Biochemist: The starting design is a 63-residue minibinder against small ribosomal subunit protein eS6.

Target: MAEFTVAVSDPEDGHTYQIDVDGQDANRFIGRELGDEVDGGAVGLDGYSLELTGGSDTSGRPMRPDVRGVTTKEIMSDGGVGFEPTTDGERKRITVRGREVSDDTRQINAKITARGSDDVADLLGDDDE

Starting binder: RNFVMRVRGKEFQFPYFDMMMMYNYLKKGMYEYVDIMLENLARQPDITYEEIKEVFKEFVRQQ

Modelled complex:
């Protein structure tokens, strides 16, 4: 049975909400890929739509949108983004998670792409932490 | 929990889970994982890769 956290970003105010899902709600994400839209009802946002933007597996490996499937893959990486990458510039072999959500997923990041009629805070409840 | 930072006058919130994971990878010298996570976070609305990179740098400074 899949169980993971969905971090939903709201573009209207920049807020992010973390919702733990399991059971049927988690199953609605299984098989979906980064870039896909998912019905917001899976996280208690009836009437909303979400786009999956990122995620991590249970070992902390990030999901990479250009890697197909549910498995990990070794890729060649050129160092990084500006946190003092190696001066030799050599590519390294790293292991990343594929773009498809599975039982190995720990967290999914998503953004709201269509809004329902109710406020996000009302649907999620202030004490649902 | 969220890390909160203003960017261009707008308040943005990012999961501490993501920020702490990137911080731990940064300490381990695993810059490639940080890069992938920053690119994924930049797919969130109304923020650019360079902006999320600066948010993360501020998170690191505060640790």
């Amino acid at each position: 049975m899949a169980e993971f956290t969905v971090a939903v970003s709201d573009p209207e105010d920049g807020h992010t909400y973390q919702i733990d899902v399991d059971g049927q709600d988690a199953n609605r994400f299984i098989g979906r890929e980064l870039g896909d839209e998912v019905d917001g009802g899976a996280v208690g946002l009836d009437g909303y739509s979400l786009e999956l933007t990122g995620g991590s597996d249970t070992s902390g490996r990030p999901m990479r949108p250009d890697v197909r499937g549910v498995t990990t893959k070794e890729i060649m990486s050129d160092g990084g983004v500006g946190f003092e990458p190696t001066t030799d510039g050599e590519r390294k072999r790293i292991t990343v998670r594929g773009r498809e959500v599975s039982d190995d997923t720990r967290q999914i990041n998503a953004k709201i792409t269509a809004r329902g009629s109710d406020d996000v805070a009302d649907l999620l409840g202030d004490d649902d932490e | 929990r969220n890390f909160v930072m203003r960017v261009r006058g707008k308040e943005f919130q990012f999961p501490y889970f993501d920020m702490m994971m990137m911080y731990n990878y940064l300490k381990k010298g695993m810059y490639e994982y940080v890069d992938i996570m920053l690119e994924n976070l930049a797919r969130q609305p109304d923020i650019t890769y360079e902006e999320i990179k600066e948010v993360f740098k501020e998170f690191v400074r505060q640790q």

How does it sit?

Structural biologist: All structures and binding effects here are model predictions, so experiments might disagree. The binder's second helix lies across the target, with Y33, I36 and M37 gathered around target P62. From its first helix, F17 and D18 reach the target strand around Q107. Binder N2 and Q13, on the two strands, hydrogen-bond to the target stretch from G14 to Q18. Each design makes swaps in the template, the best binder so far.

Biochemist: What does E32→N + Y33→H + R43→N do?

Structural biologist: Predicted affinity is far lower. In the template, E32 rests against target G79 and I94, Y33 meets target P62 and hydrogen-bonds to the T95 backbone, and R43 forms a salt bridge with target E51. The variant cannot be placed reliably, and no single swap can be blamed.

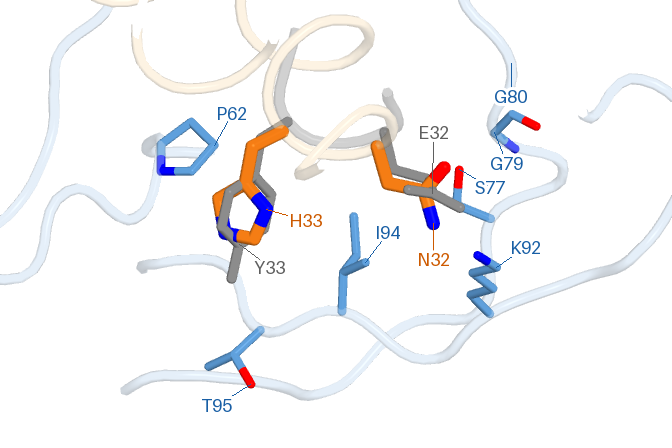
Binder E32→N + Y33→H near target P62, G79, I94 and T95, with old side chains gray, new ones orange and target residues blue. Throughout, dashed lines are the polar contacts of just the one model drawn; the description keeps to bonds found in a majority of the models.

Biochemist: And M37→Y?

Structural biologist: It comes out ahead in the prediction. Methionine touches target P62; tyrosine keeps that contact, reaches target S56 and hydrogen-bonds to the G60 backbone. A ring tipped with a hydroxyl plausibly suits a loop offering both a proline and exposed backbone. Although binder Y31 loses contact with target F83, this design becomes the template.

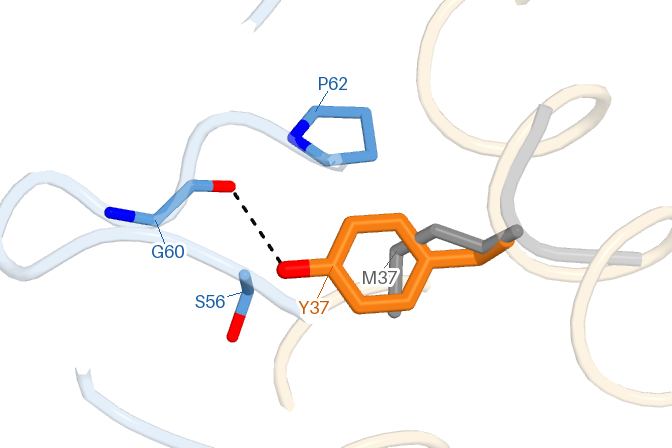
Binder M37→Y beside target S56, G60 and P62.

Biochemist: How does F12→Y fare?

Structural biologist: The calculation strongly disfavors it. Either ring, on the binder's second strand, only grazes target G14. Elsewhere, binder Q13 and R43 lose hydrogen bonds to the backbone of target T16 and T53, respectively. The hydroxyl may shift how the binder sits, but the local contacts don't explain the drop.

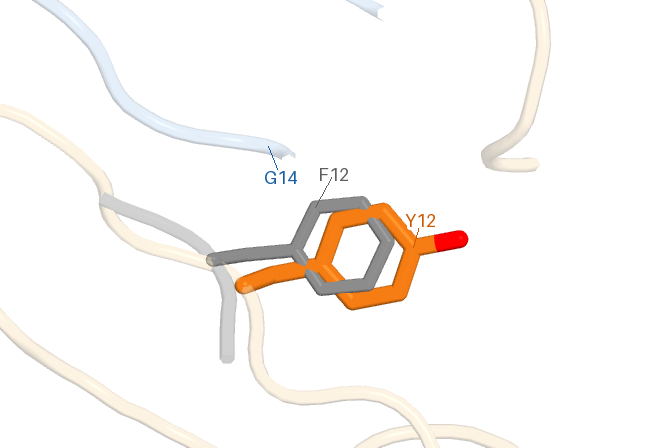
Binder F12→Y beside target G14.

Biochemist: What about D35→Y?

Structural biologist: The predicted effect is strongly negative. D35, on the second helix, lies against target G82, and with tyrosine there is no dependable bound arrangement. A bulky ring may not fit so close to that target loop.

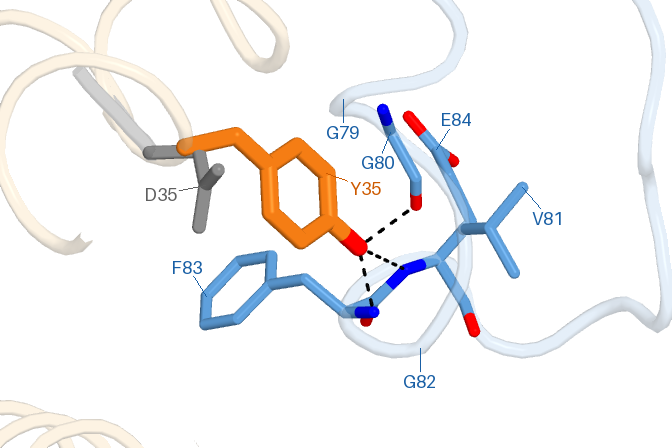
Binder D35→Y along the target stretch from G79 to E84.

Biochemist: What happens with V34→I?

Structural biologist: It is far inferior by the score. Both side chains contact target F83 from the second helix, yet binder R1 and N2 lose their hydrogen bonds to target Q18, and binder K10 loses its bond to target P11. Perhaps the extra carbon nudges the binder enough to disturb distant contacts.

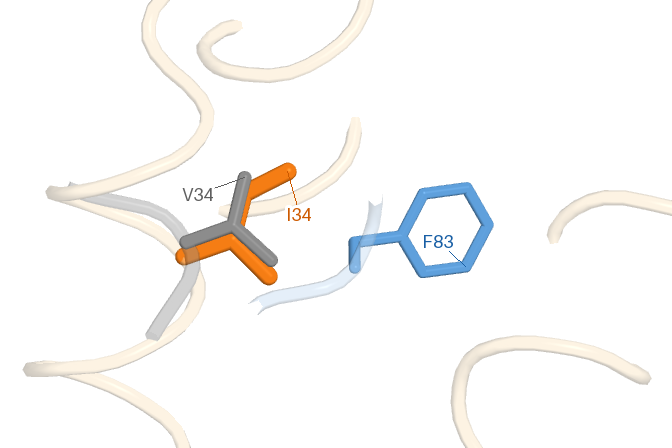
Binder V34→I beside target F83.

Biochemist: And L38→F, a helical turn along?

Structural biologist: That falls far behind in the prediction. Leucine sits against target F83, whereas phenylalanine hardly reaches it. A larger hydrophobic group doesn't guarantee more contact, and the rigid ring may be unable to settle where leucine does.

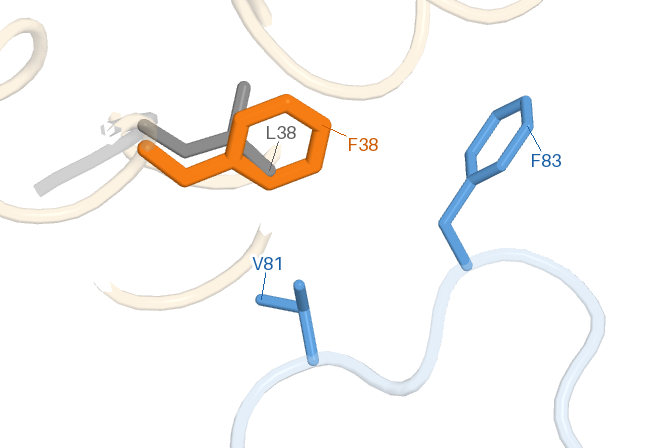
Binder L38→F near target V81 and F83.

Biochemist: What does N2→Y do on the first strand?

Structural biologist: Predicted affinity is lower. Asparagine hydrogen-bonds to the target's T16 backbone and Q18 side chain. With tyrosine, the bonds go to the backbone of both, the residue lies along target T16, Y17 and Q18, and binder F12 gains contact with target G14. The added contact brings no benefit, possibly because asparagine's compact amide fits better.

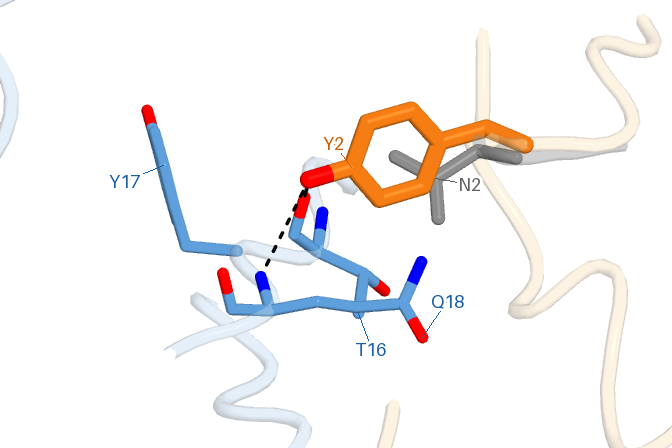
Binder N2→Y alongside target T16, Y17 and Q18.

Biochemist: How about D46→E?

Structural biologist: It is heavily disfavored by the calculation. D46, in the loop after the second helix, only brushes target P11. Glutamate keeps the charge and adds a methylene, yet the binder's placement becomes uncertain. The contacts don't account for this.

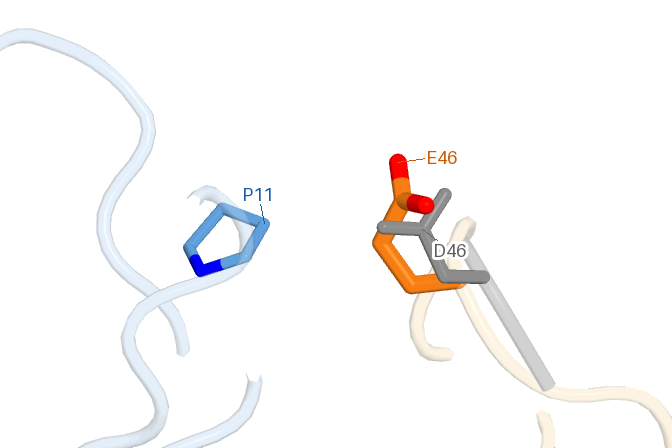
Binder D46→E near target P11.

Biochemist: And Y37→Q?

Structural biologist: Predicted affinity is much lower. Tyrosine contacts target S56 and P62 and bonds to the G60 backbone, while glutamine yields no trustworthy complex. Since methionine and tyrosine both work here, the position probably needs nonpolar surface against the proline more than hydrogen-bonding ability.

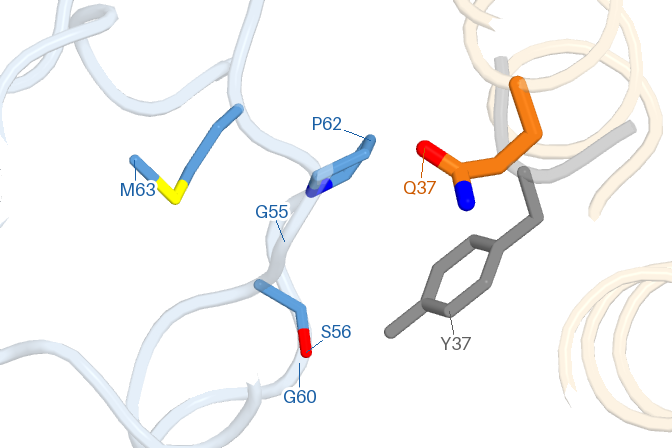
Binder Y37→Q among target S56, G60, P62 and M63.

Biochemist: What comes of Y33→A?

Structural biologist: A large negative effect is predicted. Y33 rests on target P62, I94 and T95 and hydrogen-bonds to the T95 backbone. Alanine removes both ring and hydroxyl, leaving the binding mode unresolved. This suggests that Y33 is an anchor, without telling us which part matters more.

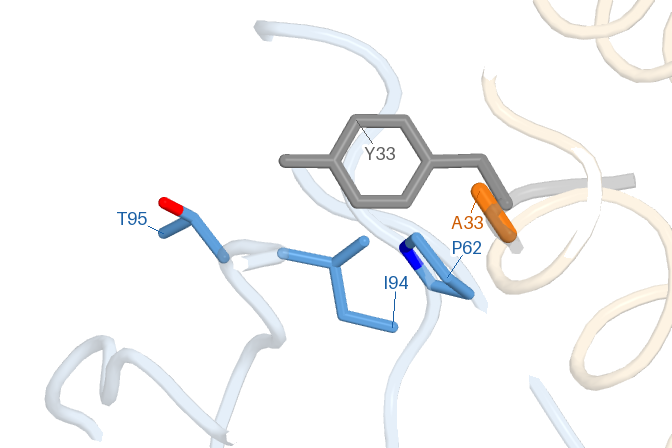
Binder Y33→A beside target P62, I94 and T95.

Biochemist: What about F17→N in the first helix?

Structural biologist: By the score, it is far inferior. Phenylalanine lies against target R106 and Q107, while asparagine makes only glancing contact with Q107. Long polar side chains also offer nonpolar surface along their stems, which the ring probably covers better than a short amide can.

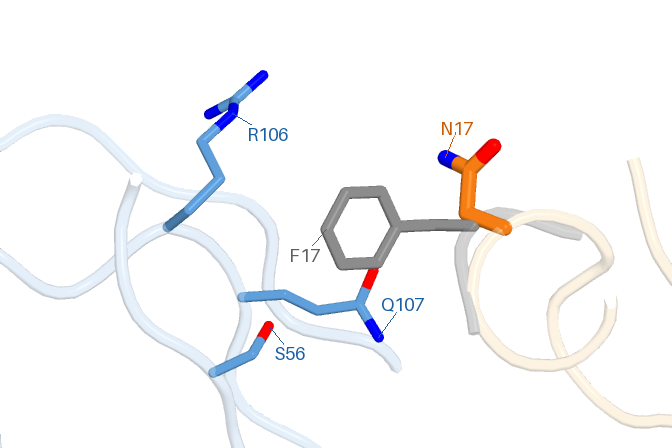
Binder F17→N near target S56, R106 and Q107.

Biochemist: How does D18→Q + Y31→R + R43→Q turn out?

Structural biologist: It comes out far behind in the prediction. In the template, D18 hydrogen-bonds to target Q107 and N109, Y31 touches target E84, and R43 lies against target T53 and P65, bonding to the T53 backbone. The variant's geometry is too uncertain to describe, and the swaps' effects cannot be separated.

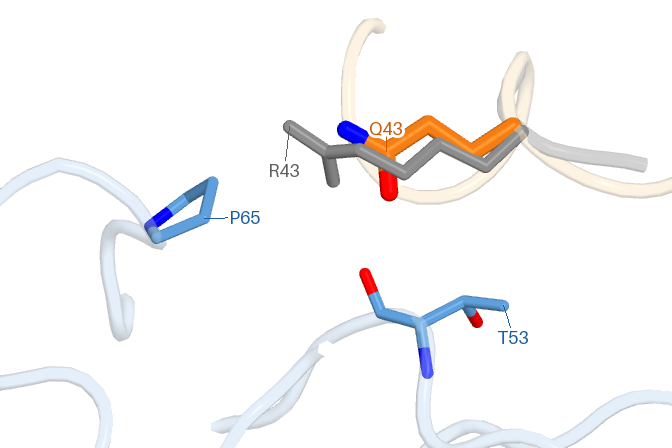
Binder R43→Q beside target T53 and P65.

Biochemist: And N2→R?

Structural biologist: The calculation disfavors it by a wide margin. Asparagine's hydrogen bonds to target T16 and Q18 give way to a complex with no reliable placement. Together with the tyrosine result, this suggests that a small side chain suits the position.

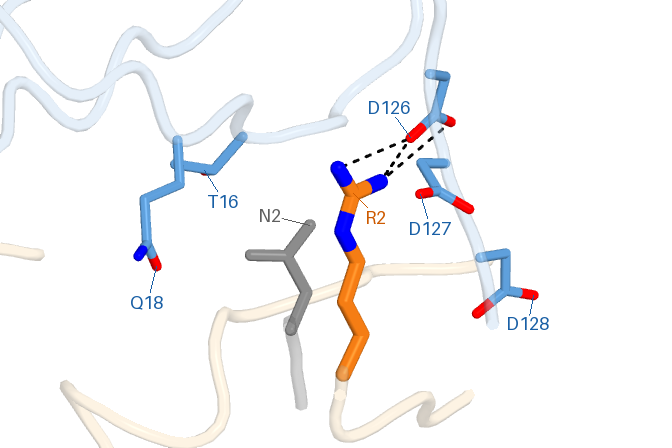
Binder N2→R with target T16, Q18 and D126 to D128.

Biochemist: What does P45→Y do?

Structural biologist: Predicted affinity is higher. Proline, at the end of the second helix, contacts target P11 and K111; tyrosine instead lies against target S9 and hydrogen-bonds to T16. Next door, binder Q44 gains hydrogen bonds to target S9 and N109 and contact with T53. Binder R1 and N2 lose their bonds to target Q18, and binder Q13 its bond to the target T16 backbone. Better seating of the helix end seems to outweigh those losses. The template now carries Y37 and Y45.

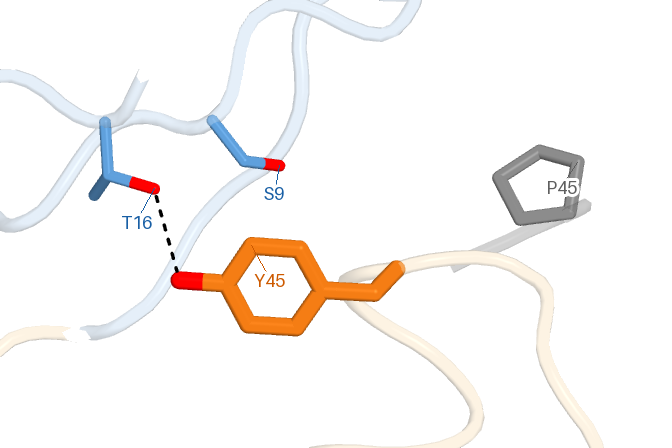
Binder P45→Y near target S9 and T16, with the P45 binder superposed on the Y45 pose.

Biochemist: What about Y31→S + Y33→I + I36→D?

Structural biologist: The predicted effect is large and negative. In the template, Y31 hydrogen-bonds to target E84, Y33 engages target P62 and T95, and I36 contacts target P62 and R64. No clear docking emerges for the variant. Removing a ring and putting a charge beside the proline could both hurt, but this design isolates neither.

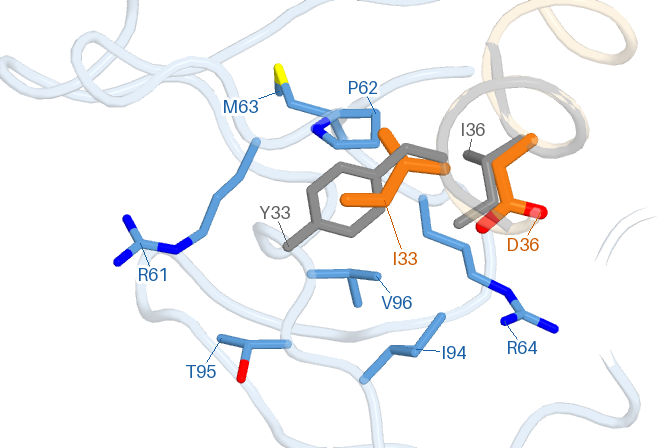
Binder Y33→I + I36→D near target P62, R64 and T95, with the variant overlaid on the template's pose.

Biochemist: And K10→R + Y37→M + F56→D?

Structural biologist: That design is superior by the score. On the second strand, K10 hydrogen-bonds to the backbone of target P11, and arginine's broader head reaches that of E12 too. In the template carrying Y45, Y37 only skims target P62, Q107 and N109; returning to methionine restores close contact with P62. On the third helix, F56 rests against target F83, which aspartate scarcely meets. Binder N2 and Q13 regain their lost hydrogen bonds, and binder P15 shifts from target T16 to A7. No swap can be credited alone, and all three enter the template.

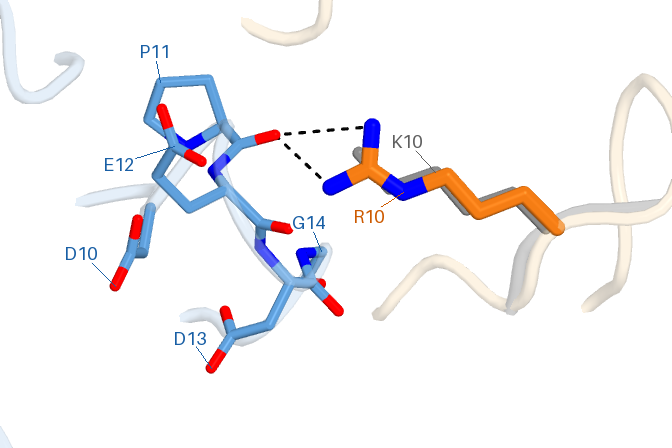
Binder K10→R beside the target stretch from D10 to G14.

Biochemist: How does V34→E fare?

Structural biologist: Its predicted affinity is far lower. Valine now has only marginal contact with target F83, yet glutamate leaves the binder without a well-defined position. Given the isoleucine result, this spot may demand both small size and nonpolar character, perhaps for the binder's own packing.

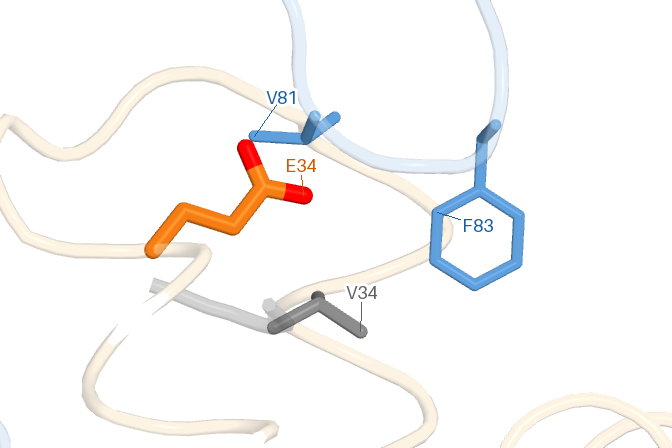
Binder V34→E near target V81 and F83, with the variant superposed on the template's pose.

Biochemist: What happens with E32→K + L38→E + Y49→F?

Structural biologist: It is strongly disfavored by the calculation. In the template, E32 contacts target S77, V81 and I94, L38 grazes target F83, and Y49, on the third helix, brushes target G82. The variant has no dependable placement. The charge reversal or the new charge at a hydrophobic position might be responsible, but the individual effects are unknown.

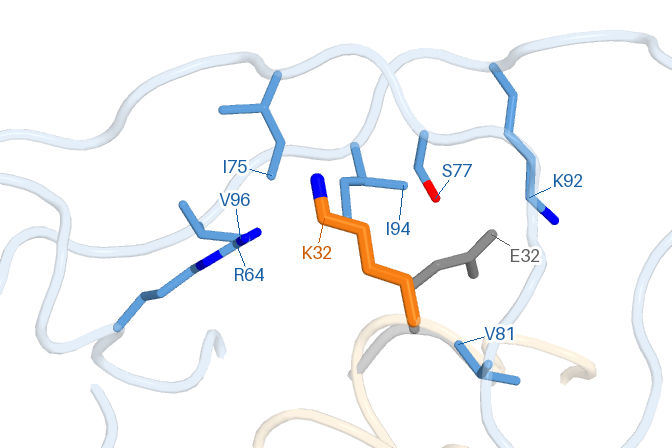
Binder E32→K near target S77, V81, K92 and I94, with the variant overlaid on the template's pose.

Biochemist: Which design is best overall?

Structural biologist: The one carrying K10→R + P45→Y + F56→D, with position 37 back at its original methionine. Its predicted affinity is far higher than the starting design's, and its interface is modelled with confidence.

Final binder: RNFVMRVRGREFQFPYFDMMMMYNYLKKGMYEYVDIMLENLARQYDITYEEIKEVDKEFVRQQ

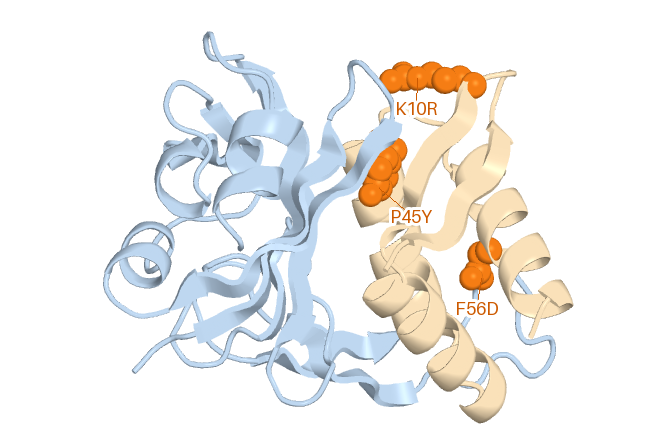
The whole final complex, with the target pale blue, the binder pale orange and the side chains from K10→R + P45→Y + F56→D as orange spheres.

Biochemist: So what does this target want from a binder?

Structural biologist: The predictions favor nonpolar surface around target P62, supplied by binder Y33, I36 and M37, with Y33 also bonding to target backbone. Position 37 takes methionine or tyrosine, depending on the surrounding design. Binder F17 provides a ring against target R106 and Q107, beside the hydrogen bonds of binder D18.

Around that core, they favor hydrogen bonds, many to target backbone, from a compact N2, from Q13, and from N40 and Q44 on the binder's second helix. Tyrosine at binder position 45, facing target S9 and T16, is supported by a single swap, whereas binder R10 and D56 are supported only as part of a combination.

They argue against trimming the binder's rings at 17 or 33, putting glutamine at 37 or glutamate at 34, and adding bulk at 2, 34, 35 or 38. Even the conservative F12→Y and D46→E are strongly disfavored, so light contact with this target doesn't mean a position is free to change.